The binder covers a surface of the Asp23/Gls24 family envelope stress response protein from Eubacteriales that consists of an exposed strand edge, a neighbouring helix and the loops around them. Plausible as they are, the structures and binding effects described here are all computed, not measured.

The target sequence is: MGGSKMSATIQNEMGKIVYSDDYIATIVGCAATECYGVVGMAVAKASDGLWNAIKKENLKKGVRISVDESHRLKIDLNVVVEYGISIYAAASSIIETIRYKVESATGLSVKEVNIIVSGIRVQD

The starting minibinder, 65 residues long, is: SDSLFIFPIDPNGDPNDFYLAKWSIDGDDIEFVDSILVEDEEEKELYREDGQIIYEQLMEEIRNR

The binder's first strand pairs with the target backbone at V113, I115 and V117, while its helix lies across target I87 and S118 to I120. Each mutant carries swaps in the binder and is compared with the reference, the best design so far, from which it is made.

Introducing D2V+E49M+E61M into the starting binder decreases its predicted affinity. Binder D2 forms a salt bridge with target R99, and binder E61 hydrogen-bonds to target S86 and the backbone of I87 and Y88. Valine and methionine cannot supply those side-chain bonds, a likely cost, although the mutant cannot be placed reliably on the target.

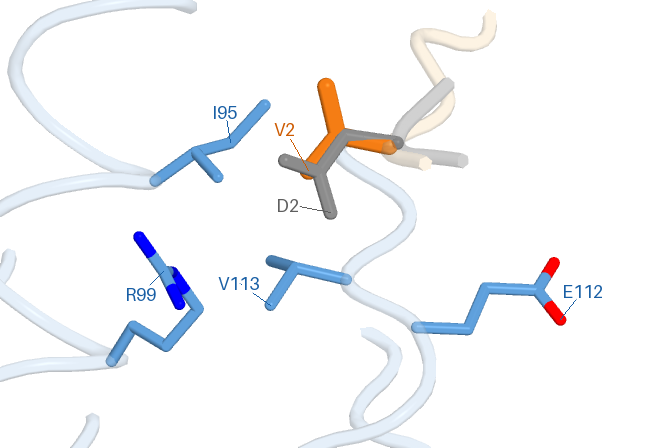
D2V is shown with the old side chain in gray, the new one in orange, and target I95, R99, E112 and V113 in blue. These views use one predicted model apiece and draw its polar contacts as dashes; the description keeps to bonds found in a majority of the models.

In the modelled complex, F18L+F32K+Q57M is a strongly affinity-enhancing change. Binder Q57 hydrogen-bonds to the backbone of target G84 and I85; methionine instead nestles against target Y83, G84, I85, I87 and I120. This largely nonpolar patch plausibly prefers a nonpolar partner. Binder positions 18 and 32 make no lasting contact, but may contribute indirectly. This mutant becomes the reference.

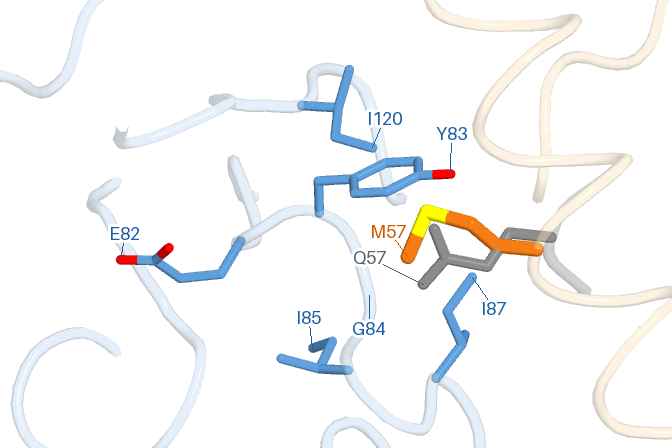
Q57M is shown with target E82, Y83, G84, I85, I87 and I120.

According to the structural model, S1D+D50E+M57I greatly decreases binding. In the reference, binder D50 bonds to the backbone of target I120, and the longer glutamate may fit poorly there. No dependable complex emerges, so the three swaps cannot be told apart.

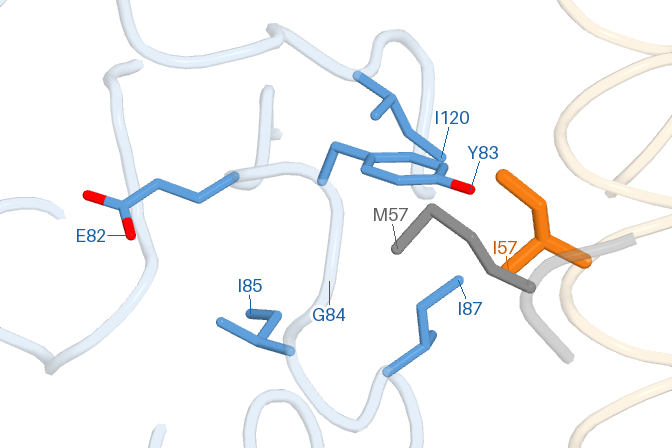
M57I is shown among target E82, Y83, G84, I85, I87 and I120.

If F5Y+I6L+G27W goes ahead, the reference is expected to remain much the better binder. Binder position 5 loses its backbone pairing with target V117 and its packing against I116, though L6 still meets target V117. Binder W27 leans on target Y88 where glycine made a backbone hydrogen bond. The lost backbone bonds may outweigh the new packing.

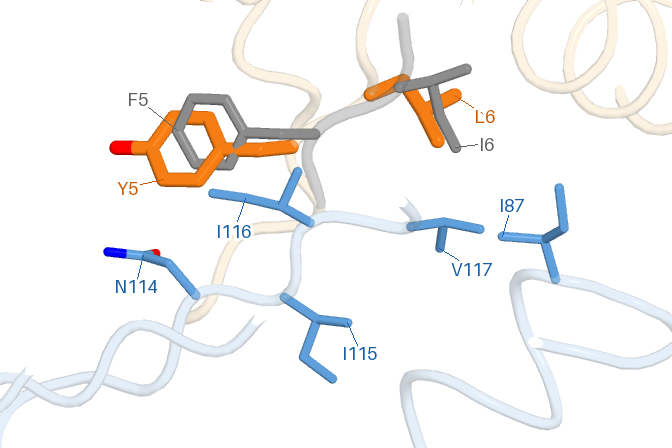
F5Y+I6L is shown with target I87 and N114 to V117.

With I30K+L58I, the binder is predicted to bind far less avidly. Binder I30 and L58 rest against target Y88 and I87, respectively. A charge at the first site and a β-branched side chain at the second could disturb this nonpolar cluster, but the mutant's placement is uncertain.

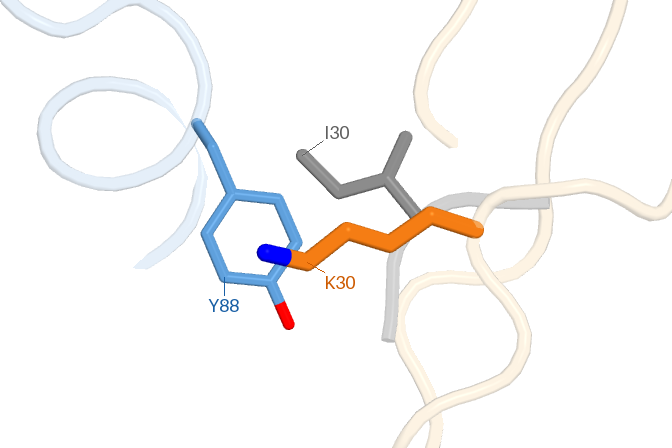
I30K is shown beside target Y88.

Introducing S3M+L58V+R65V sharply lowers predicted affinity. Binder S3 pairs with the target strand, while L58 and R65 reach target I87 and Y88. The shorter valines might fall short of those partners, though there is no trustworthy structure to confirm it.

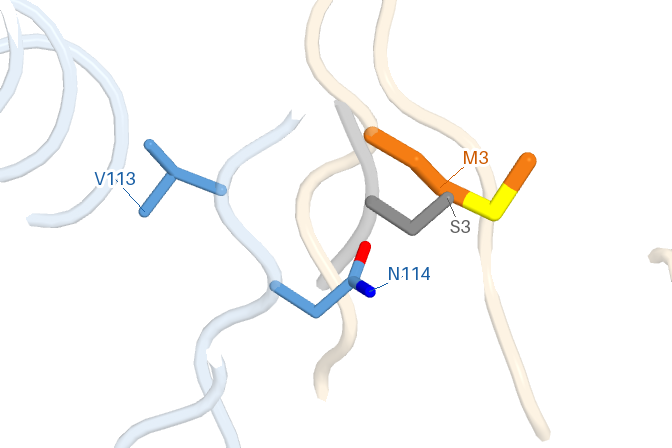
S3M is shown near target V113 and N114, with the mutant laid onto the reference pose.

For the computed complex, S1D+N12D+L46E is an affinity-reducing change. None of these positions makes a substantial contact before or after. Elsewhere, binder E42 loses its salt bridge with target K45, and binder D50 its bond to target I120. The added negative charge may be acting indirectly.

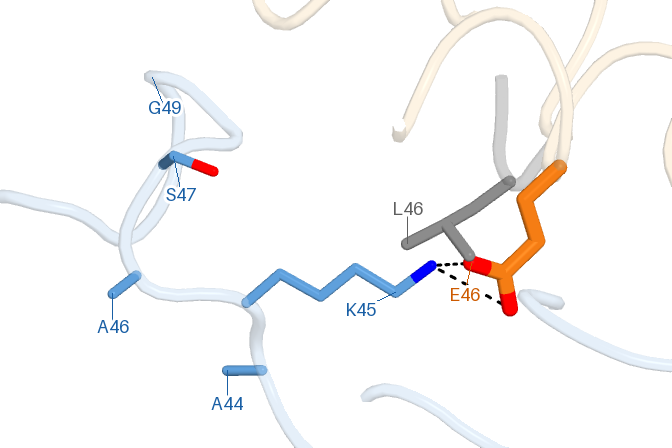
L46E is shown with target A44, K45, A46, S47 and G49.

According to the model, E42Q+D50H decreases binding. Neutral Q42 in the binder gives up the salt bridge with target K45. Binder H50 still covers target G119 and I120 but lacks the backbone hydrogen bond. Packing gained elsewhere apparently does not repay these polar losses.

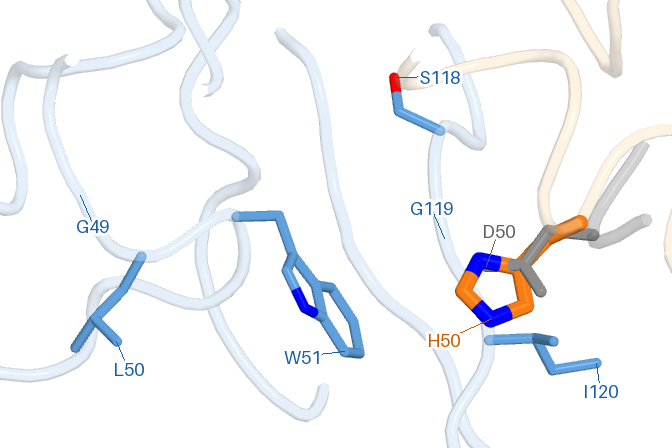
D50H is shown with target G49 to W51 and S118 to I120.

If P8Y+M57I goes ahead, the reference is expected to be outperformed by a wide margin. Binder I57 keeps a more compact footprint, on target Y83 and I87, and binder Y8 has no stable contact. Meanwhile, binder L4 gains packing against target A91 and V117, and binder D2 against target V113. The strand may be better seated, although neither swap can be credited alone. Isoleucine at 57 is evidently acceptable in this company, despite its earlier showing alongside S1D+D50E. This mutant becomes the reference.

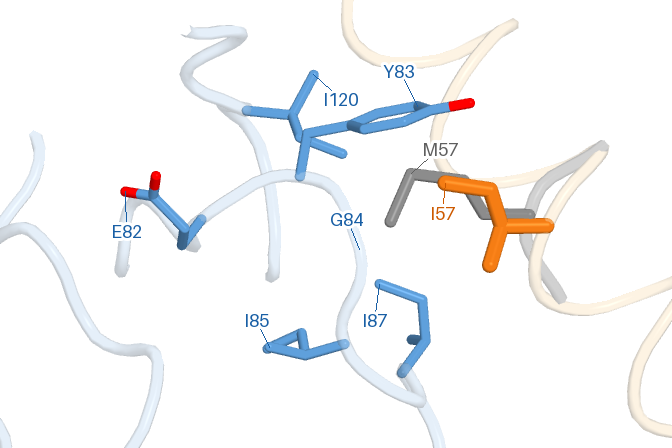
M57I is shown next to target E82, Y83, G84, I85, I87 and I120.

With D28E+Y47S+I57S, the modelled binder may well bind less avidly. Binder position 47 loses touch with target S118, and S57 only grazes target Y83, I87 and I120. Serine is probably too small to fill either site. Binder position 28 stays peripheral.

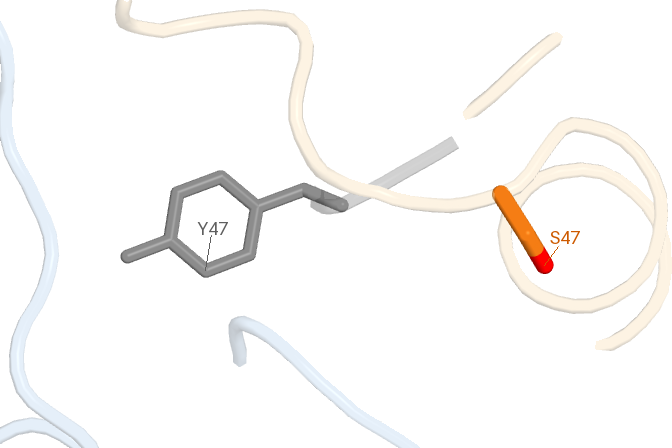
Y47S is shown with the old binder laid onto the new pose and no target residue near enough to draw.

Introducing D2S+F5Y+E61R greatly decreases computed affinity. Binder S2 keeps the bond to the backbone of target V113 but loses the R99 salt bridge. Binder R61 abandons target S86, I87 and Y88, where a target helix begins. Exposed backbone NH groups at a helix start generally suit a carboxylate better than arginine. Binder Y5 preserves strand pairing this time, making the lost acids the likelier explanation.

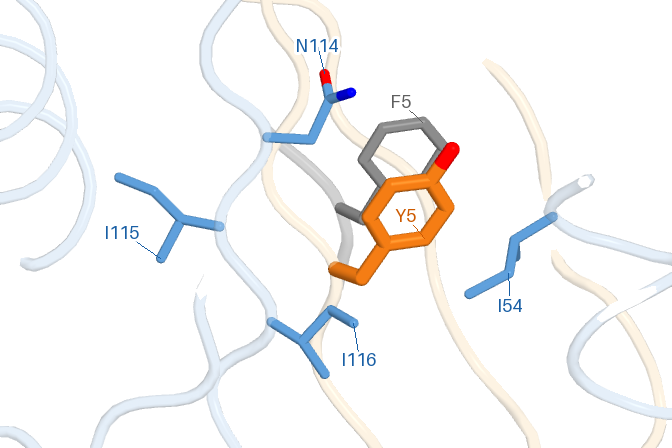
F5Y is shown with the target's I54, N114, I115 and I116.

In the predicted complex, V38Y+E43L is a strongly affinity-reducing change. Both positions, previously almost uninvolved, now lie against target L50, and binder Y38 bonds to the backbone of target G49 and L50. Packing along the binder's first strand rearranges, with both gains and losses. The contacts do not readily explain so large a drop.

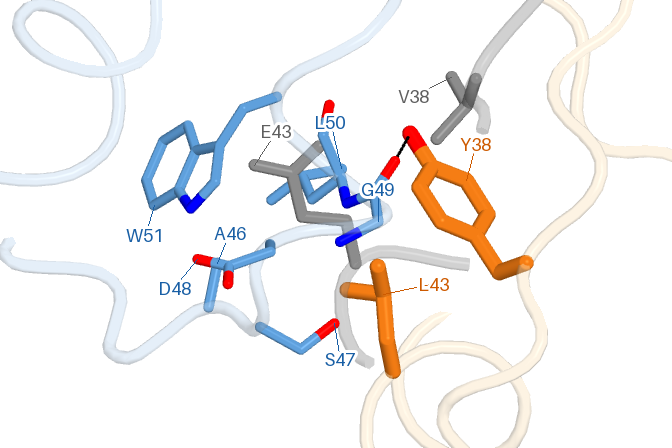
V38Y+E43L is shown beside target A46 to W51.

The structural model indicates that L4H+D28Q+D40N greatly decreases binding. Binder L4 sits against target A91 and V117; histidine leaves that nonpolar site and hydrogen-bonds with target V113, N114 and I115. The binder shifts, and its D2 loses contact with target I95 and V113. The other swaps lie largely outside the interface, suggesting that the altered strand arrangement is costly.

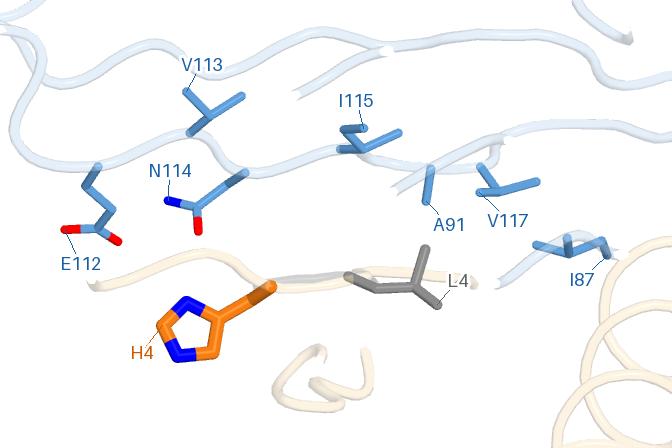
L4H is shown with target I87, A91, E112 to I115 and V117.

If L20I+D40E+Y47S goes ahead, the reference is predicted to stay the better binder. Serine at binder position 47 again loses target S118, and the binder moves on the surface. Its positions 20 and 40 have no persistent contact, so the missing aromatic ring is a reasonable suspect.

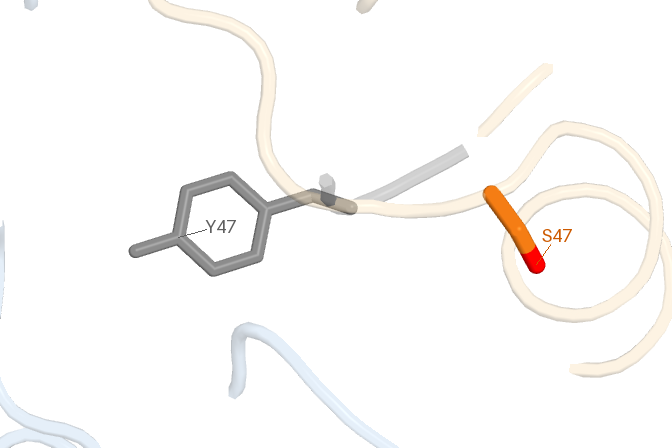
Y47S is shown with the old binder superimposed on the new pose and no target residue within drawing range.

With D2E+L58F, the binder is expected to bind much less avidly. Binder E2 retains the salt bridge with target R99 but loses the backbone bond to target V113, suggesting that length matters as well as charge. Binder F58 gains contact with target I87, while binder L4 and F5 lose some packing. Either enlargement could unsettle the fit.

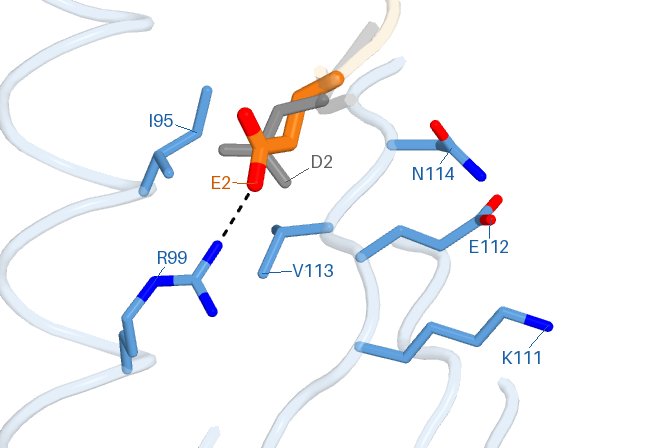
D2E is shown with target I95, R99 and K111 to N114.

Introducing L4Q+D40N+Y47L steeply reduces predicted affinity. A polar amide replaces the leucine facing target A91 and V117, and the ring against target S118 disappears. Both are plausible costs, but the model cannot settle on a bound arrangement.

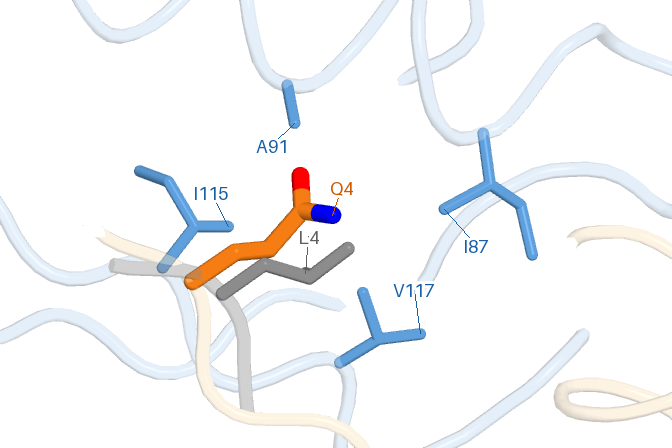
L4Q is shown with target I87, A91, I115 and V117.

For the modelled complex, W23F+D29S+E56N is an affinity-enhancing change. Binder positions 23 and 56 stay off the interface, and position 29 merely brushes target Y88 before and after. Target Y88 gains a backbone hydrogen bond from binder D28 and packing from binder L58, while binder I6 meets target V117. The benefit therefore seems indirect. This mutant becomes the reference.

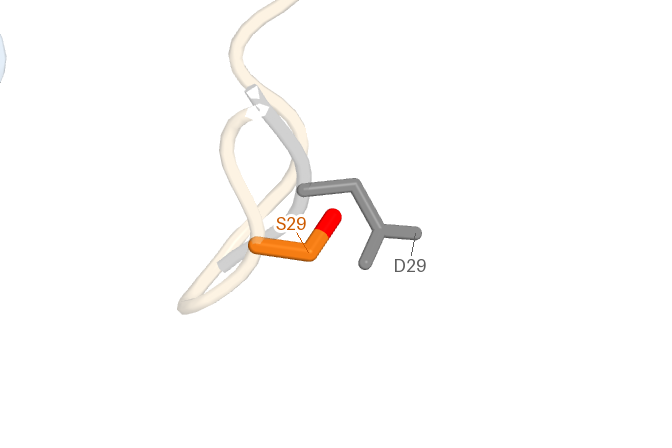
D29S is shown with no target residue close enough to draw.

According to the model, L4K+L58H+E61D greatly decreases binding. Charged or polar side chains replace leucines facing target A91, V117, I87 and Y88, and the shorter aspartate may not reach the start of the target helix. Without a reliable placement, these remain inferences.

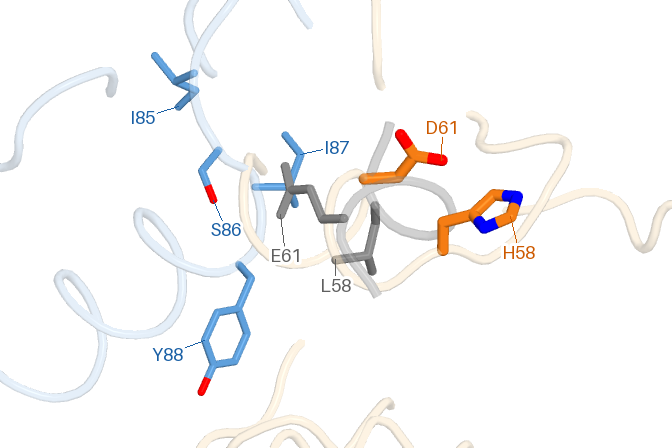
L58H+E61D is shown near target I85 to Y88, with the mutant laid onto the reference pose.

The best design overall carries P8Y+F18L+W23F+D29S+F32K+E56N+Q57I. Its interface is modelled with confidence, and it is predicted to bind far better than the start.

Its sequence is: SDSLFIFYIDPNGDPNDLYLAKFSIDGDSIEKVDSILVEDEEEKELYREDGQIIYNILMEEIRNR

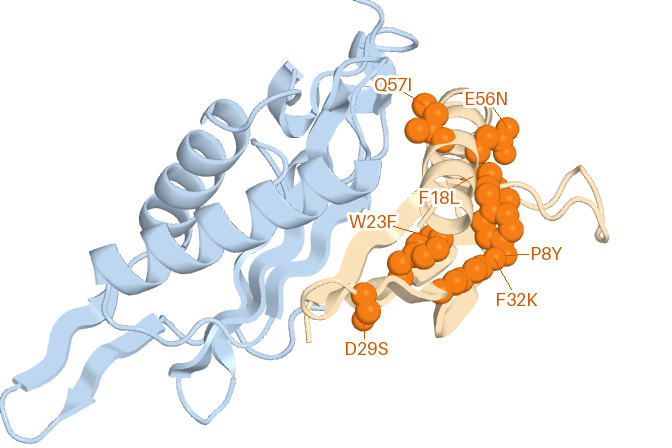
The final complex shows the target in pale blue, the binder in pale orange, and side chains that differ from the start as orange spheres.

For this target, the predictions favor a binder strand whose positions 3 and 5 pair with the backbone of target V113, I115 and V117. They favor keeping F5, a nonpolar leucine at 4 against target A91 and V117, and an aspartate at 2 that reaches both target R99 and the V113 backbone.

Along the binder helix, they favor acids that meet target backbone: D50 at target I120, and E61 at target I87 and Y88. Between these, nonpolar binder residues I54, I57 and L58 cover the patch around target I87, with methionine also suitable at 57. Binder Y47 supplies a ring against target W51 and S118, and binder I30 rests against target Y88.

The predictions disfavor polar or charged side chains at the nonpolar sites, resizing binder L58, and removing or resizing the anchoring acids, although every such swap is tested alongside others. Extra contacts near target L50 bring no predicted gain, so the better prospect is to preserve the strand pairing and acidic anchors while improving the nonpolar fit between them.